User: The surface this minibinder covers on programmed cell death protein 5, from Protostomia, spans helical stretches and the loop between them.

Target: MADDELQAIRAQRMAAMRQQQQQSQGDPSQAAQKQEDERKQQEDMKNSILSQVLNQSARARLNTIRIAKPEKAAMVENLLVNMARRGQIGGQLGENELKGLLEQVSQQTKQETTVKFDRRRAALDDEDDD

Starting binder: SAERIVERAIRILRRGDGASEALRRLRRLSRRTLRRAQRAVRRVARRMARRSPDPDRVRRAAILLALLIPLALSQ

Computed backbone of the complex, before any changes:
Amino acid sequence: MADDELQAIRAQRMAAMRQQQQQSQGDPSQAAQKQEDERKQQEDMKNSILSQVLNQSARARLNTIRIAKPEKAAMVENLLVNMARRGQIGGQLGENELKGLLEQVSQQTKQETTVKFDRRRAALDDEDDD
Amino acid sequence: SAERIVERAIRILRRGDGASEALRRLRRLSRRTLRRAQRAVRRVARRMARRSPDPDRVRRAAILLALLIPLALSQ
Repeated sequence: MADDELQAIRAQRMAAMRQQQQQSQGDPSQAAQKQEDERKQQEDMKNSILSQVLNQSARARLNTIRIAKPEKAAMVENLLVNMARRGQIGGQLGENELKGLLEQVSQQTKQETTVKFDRRRAALDDEDDD
Repeated sequence: SAERIVERAIRILRRGDGASEALRRLRRLSRRTLRRAQRAVRRVARRMARRSPDPDRVRRAAILLALLIPLALSQ
């Protein structure tokens, strides 16, 4: 009777097909899920770093600025994260210090935009003594 | 010396409204001096905080200084 060998072959083939079907499903929705999981993980890590280098009131102010001026907030966030990853921030920044930083970032961006049309400088020279 | 520069900048920044003045002074320094100052910030801040009646104010000013130095370098 060849019946027993044929059943064994079919059972082995069905098990292999089931295993292959589970392993070889590379569809676009699975790749998109992995990509979204990586994005969320990176966002969580950034938020964790920011909470380590900003106290609660500074984080609240940054969140408000992120809504109103997202480009300015992103520049400051990148500066903070880069400095924290290099170990150059050894504590938490407060709201007043964040405000001062944001103001300087804004002035630097504005200065690049408004150059060249104010040719008449005041006679005030800024060669300060040290 | 880089340490004296850092100490002066921290004194300016601990006033609470000195970020513009501190950055202006930093921008007049050479890139080599700015890098030396960056390496000295934590050491100088620790020394100043030990002798300050308000060590947290010194630490926060020092953190702000450490962030302003890269801003000065990125001209």

How does the binder sit there?

Reply: Its fourth helix lies across the target's L79, M83, L93 and L101, with the second and third helices contributing nearby. All structures here are computed, as is every verdict on whether an edit strengthens, weakens or maintains binding. Each variant is compared with the parent sequence, the best binder so far.

User: What happens with Q to F at position 38, R to L at 42 and L to I at 67?

Reply: Predicted affinity is much lower, and the binder cannot be placed reliably. In the parent sequence, Q38 grazes the target, R42 hydrogen-bonds to the backbone of target G87, and L67 nestles among target L79, L80, M83, L93 and L101. Leucine cannot supply that bond, but no edit is tested alone.

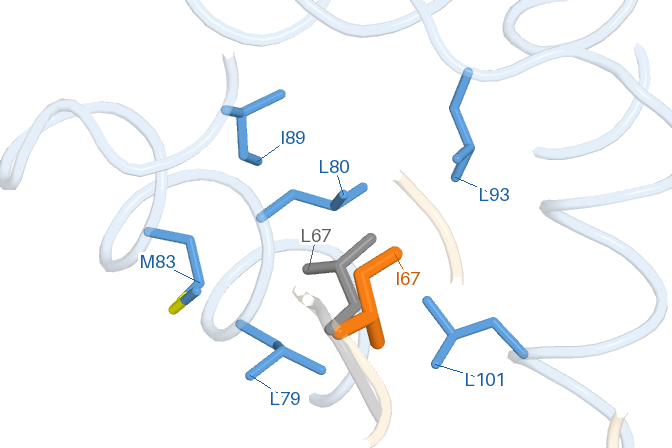
L to I at 67, overlaid on the parent pose near target L79, M83 and L101, with the old side chain gray, the new orange and target residues blue. These views use one predicted model apiece and draw its polar contacts as dashes; only those that persist from model to model count as bonds in the text.

User: And L to I at position 23?

Reply: Predicted affinity increases. Both side chains rest against target Q104 from the second helix, and binder S20 now hydrogen-bonds to that glutamine. Isoleucine's different branching may let the helix settle better. This becomes the parent sequence.

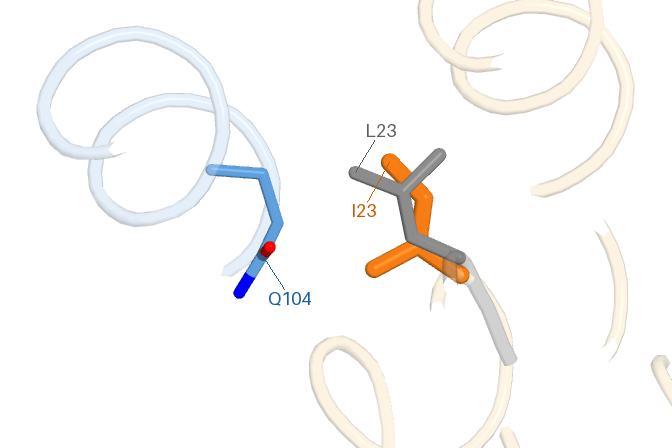
L to I at 23, beside target Q104.

User: What about S to D at position 74?

Reply: Predicted affinity decreases. Near the end of the fourth helix, serine hydrogen-bonds to target Q108, while aspartate makes no lasting contact. A charge without a partner may be a poor exchange for that hydroxyl.

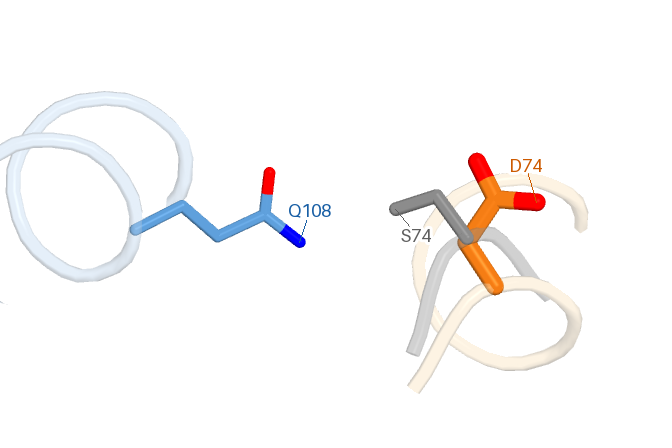
S to D at 74, near target Q108.

User: R to L at position 60?

Reply: Predicted affinity falls sharply, with no dependable pose. R60, in the fourth helix, lies against target E97 and forms a salt bridge with it, which uncharged leucine cannot do.

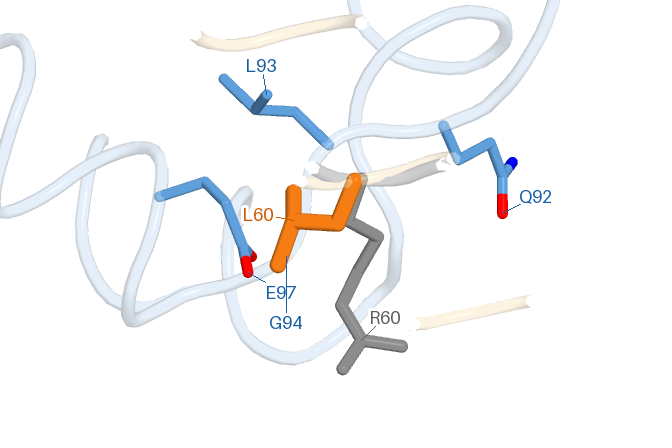
R to L at 60, overlaid on the parent pose near target E97.

User: How does S to N at position 74 fare?

Reply: Predicted affinity is about the same. Asparagine only brushes target Q108, the pose moves, and binder L71 leaves target Q104. The serine's hydrogen bond thus seems dispensable, suggesting that aspartate's charge is the earlier problem. S74 stays.

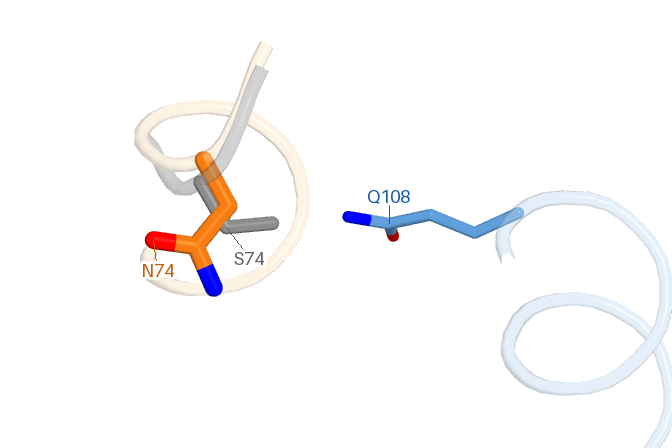
S to N at 74, near target Q108.

User: Take Q to K at position 38, R to Y at 60 and L to M at 71.

Reply: Predicted affinity is far lower, and the placement is uncertain. The edits remove the charge facing target E97 and replace a leucine touching target Q104 and Q108, while Q38 has only a faint contact to lose. Their effects cannot be separated here.

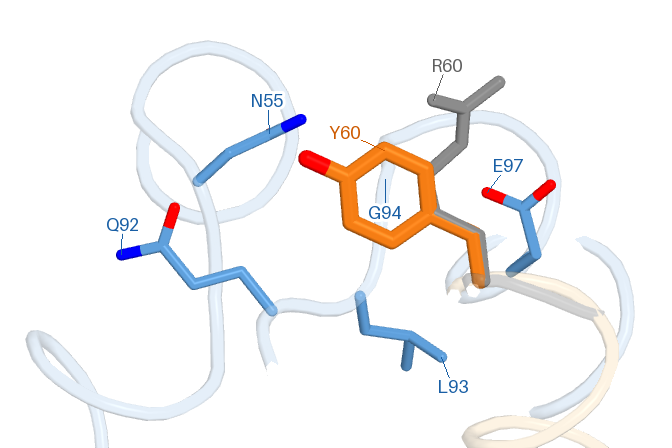
R to Y at 60, overlaid on the parent pose near target L93 and E97.

User: R to M at position 60?

Reply: There is a large decrease in predicted affinity, and no reliable pose. Methionine is long and flexible like arginine but cannot form a salt bridge with target E97, so reach alone appears insufficient.

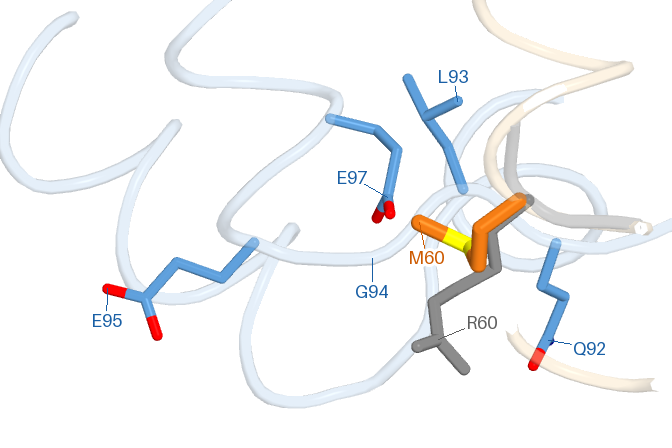
R to M at 60, overlaid on the parent pose near target G94 and E97.

User: What does I to E at position 63 do?

Reply: Predicted affinity drops steeply, and the model finds no convincing arrangement. Binder I63 fits against target I89, G91, Q92 and L93 in the loop. Glutamate would probably bury a charge against nonpolar side chains and backbone.

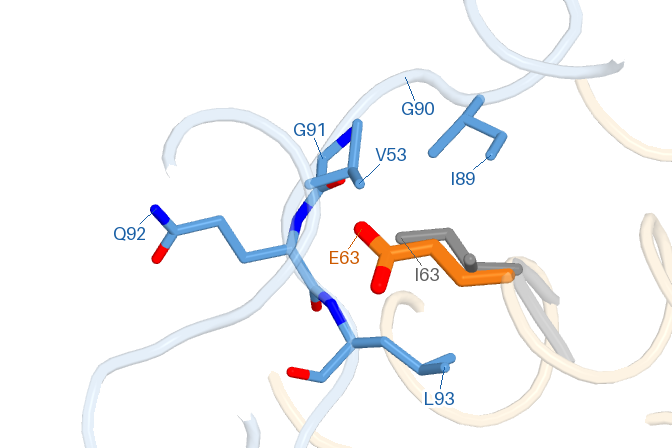
I to E at 63, overlaid on the parent pose near target I89, G91, Q92 and L93.

User: And R to Y at position 60 alone?

Reply: Predicted affinity is much lower, again without a trustworthy pose. This edit suffices for a loss like that of the triple variant containing it. Tyrosine's ring and hydroxyl apparently cannot replace a positive charge beside target E97.

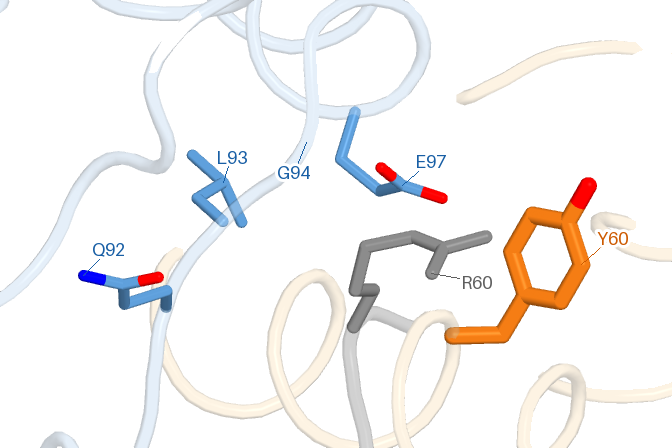
R to Y at 60, overlaid on the parent pose near target Q92 and E97.

User: What of I to V at position 63, L to V at 64 and L to G at 67?

Reply: Predicted affinity decreases greatly, leaving the pose unresolved. In the parent sequence these residues cover the target's loop, E97, M83 and L101. Shrinking all three could leave gaps, and glycine may loosen the helix.

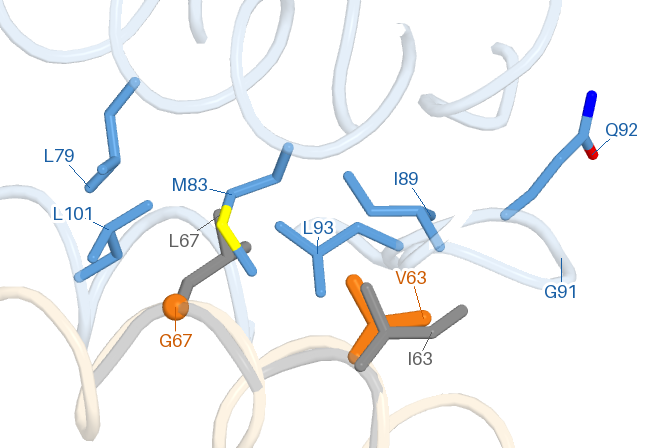
I to V at 63 and L to G at 67, overlaid on the parent pose near target M83, I89 and L101.

User: S to L at position 20, Q to V at 38 and Q to E at 75?

Reply: Predicted affinity is far lower, with no secure placement. Leucine cannot keep the hydrogen bond from S20 to target Q104, while both binder glutamines only skim the target. That bond is a plausible cause, though it is not isolated.

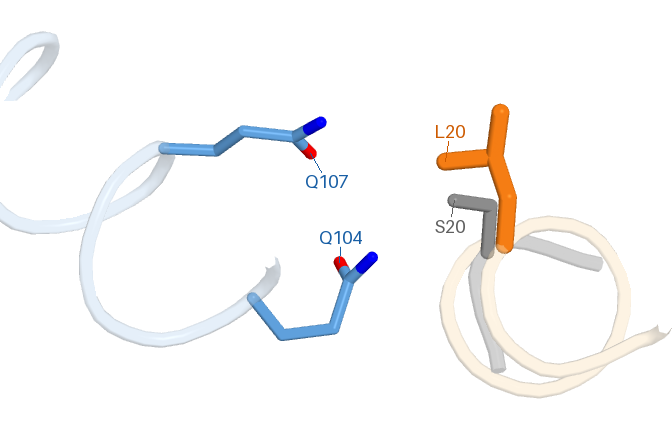
S to L at 20, overlaid on the parent pose near target Q104 and Q107.

User: R to I at position 60, L to Q at 64 and L to F at 71?

Reply: A large fall in predicted affinity follows, and no pose is credible. Losing the salt bridge to target E97 could be enough. The variant also puts a polar group where L64 meets target L101, and a bulky ring where L71 meets target Q104 and Q108.

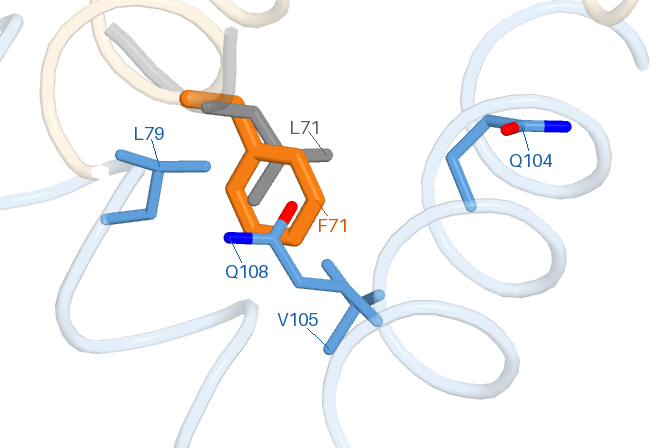
L to F at 71, overlaid on the parent pose near target Q104, V105 and Q108.

User: How about R to Y at position 27?

Reply: Predicted affinity is much lower. Arginine in the second helix hydrogen-bonds to target Q108, which tyrosine merely grazes. The binder shifts and its L71 loses target Q104, so the ring may disturb the wider fit.

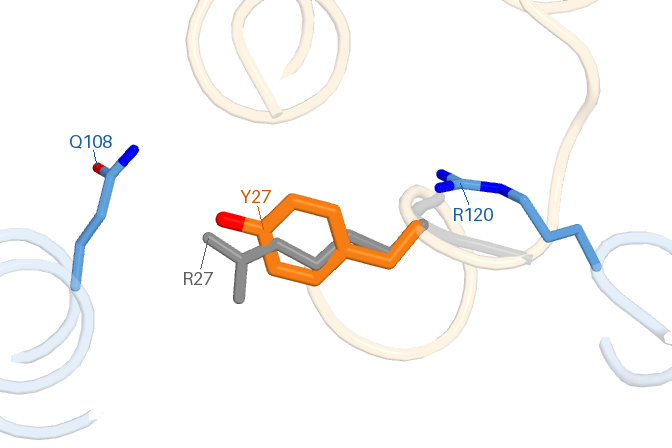
R to Y at 27 near target Q108, with the old binder overlaid on the new pose.

User: P to N at position 70?

Reply: Predicted affinity is higher. Proline has no consistent contact in this parent, whereas asparagine meets target L79 and M83 in a shifted pose. Restoring a backbone hydrogen-bond donor may also steady the fourth helix. The edit joins I23 in the parent sequence.

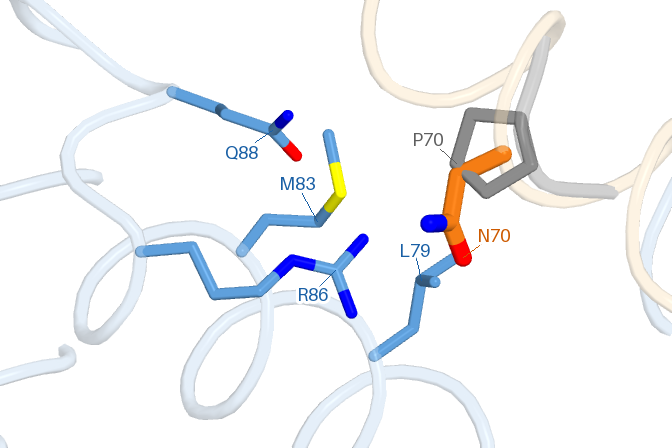
P to N at 70 near target L79 and M83, with the old binder overlaid on the new pose.

User: L to Q at position 71?

Reply: Predicted affinity decreases sharply. Leucine now touches target L79, and glutamine keeps that contact and adds target Q104, but the binder moves. Its second helix gains contacts with target E103 and Q107, while S20 loses its bond to target Q104 and L67 leaves target L80 and L93. The new polar contacts seem a poor trade for nonpolar packing.

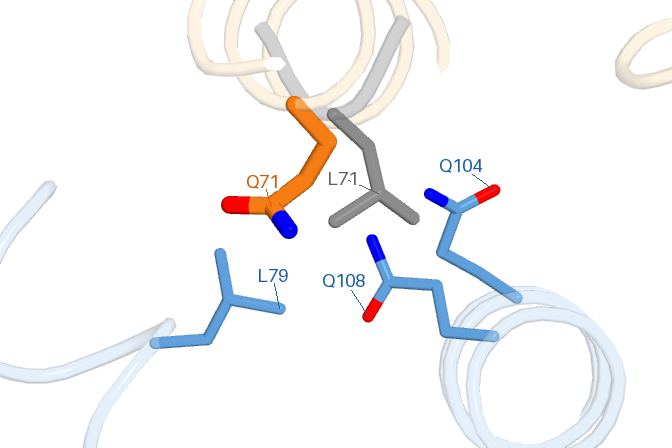
L to Q at 71 near target L79 and Q104, with the old binder overlaid on the new pose.

User: R to F at position 31, L to Q at 67 and L to V at 68?

Reply: Predicted affinity is far lower, and the pose is doubtful. Binder R31 has no regular partner, L67 fills the target's hydrophobic patch, and L68 leans on target Q104. A polar amide in that patch may be costly, though any of the edits could contribute.

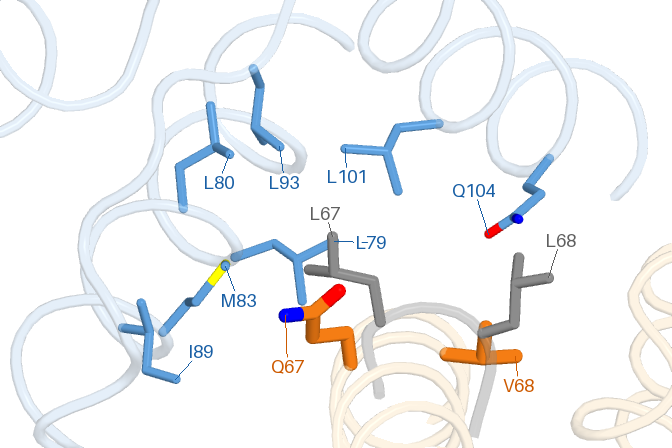
L to Q at 67 and L to V at 68, near target M83, L101 and Q104.

User: What does R to Y at position 27 do in this parent?

Reply: Predicted affinity again falls a long way. Here arginine only brushes target Q108 and Q111, and tyrosine gains a hydrogen bond to Q108. Those contacts do not explain the loss, although the pose shifts both times.

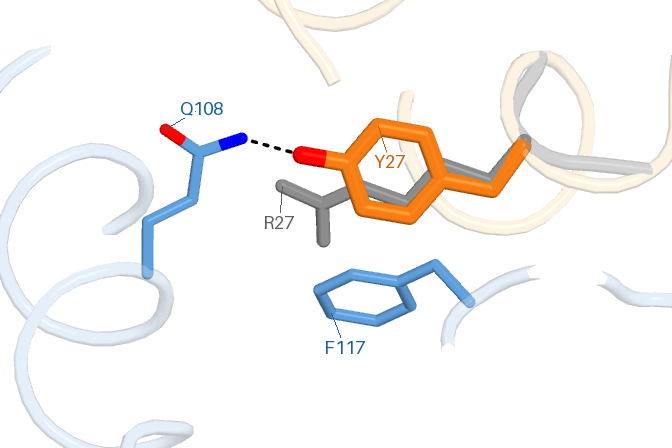
R to Y at 27 near target Q108, with the old binder overlaid on the new pose.

User: I to F at position 23, A to K at 61 and L to A at 67?

Reply: Predicted affinity increases. F23 stays against target Q104, and K61 adds a second salt bridge to target E97, where alanine had no steady contact. A67 keeps only target M83 and L101. In the shifted pose, binder Q38 meets target Q88, while N70 leaves target L79 and hydrogen-bonds to target R86 and Q88. The added charge and a closer seating may both help, but no edit can be credited alone. All three enter the parent sequence.

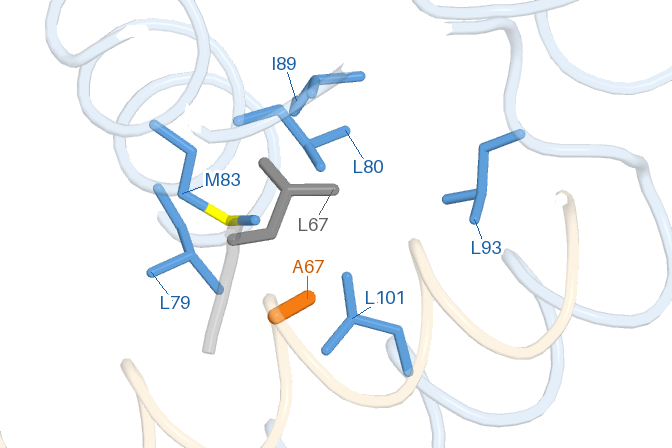
L to A at 67, near target M83 and L101.

User: F to Y at position 23, R to N at 31 and R to L at 32?

Reply: Predicted affinity is essentially unchanged. Tyrosine rests on target Q104 as phenylalanine does, and positions 31 and 32 in the third helix stay clear of the target. Binder N70 loses its bond to target R86 with no evident net cost. The parent sequence stays.

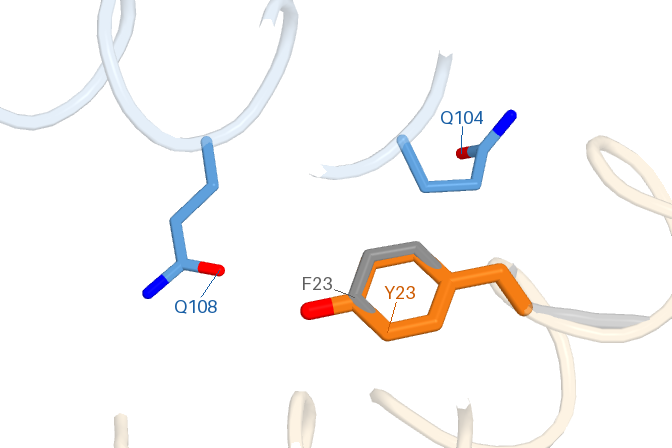
F to Y at 23, near target Q104 and Q108.

User: Which design is best overall, and what does this target want?

Reply: The best carries F23, K61, A67 and N70, with a confidently modelled interface and far higher predicted affinity than the start.

Final binder: SAERIVERAIRILRRGDGASEAFRRLRRLSRRTLRRAQRAVRRVARRMARRSPDPDRVRRKAILLAALINLALSQ

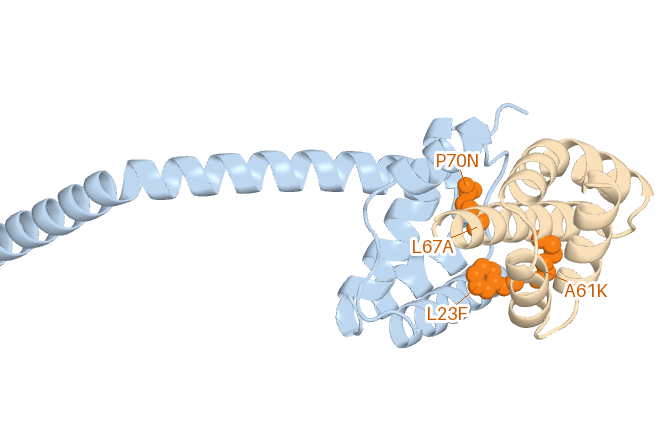
The final complex, with the target pale blue, the binder pale orange and side chains that differ from the start as orange spheres.

The predictions favor positive charge facing target E97, from binder R60 and possibly K61. They favor nonpolar side chains at binder 63, against the target loop, and at 64, 67 and 71, along target M83, L101 and V105, with alanine sufficient at 67 alongside its companion edits. Around target Q104, the best design has isoleucine's successor, an aromatic ring, at 23, plus L68 and a hydrogen-bonding S20. Asparagine is preferred to proline at 70, near target M83, R86 and Q88. The predictions argue against uncharged replacements at 60, acidic residues at 63 or 74, glutamine at 71 and tyrosine at 27.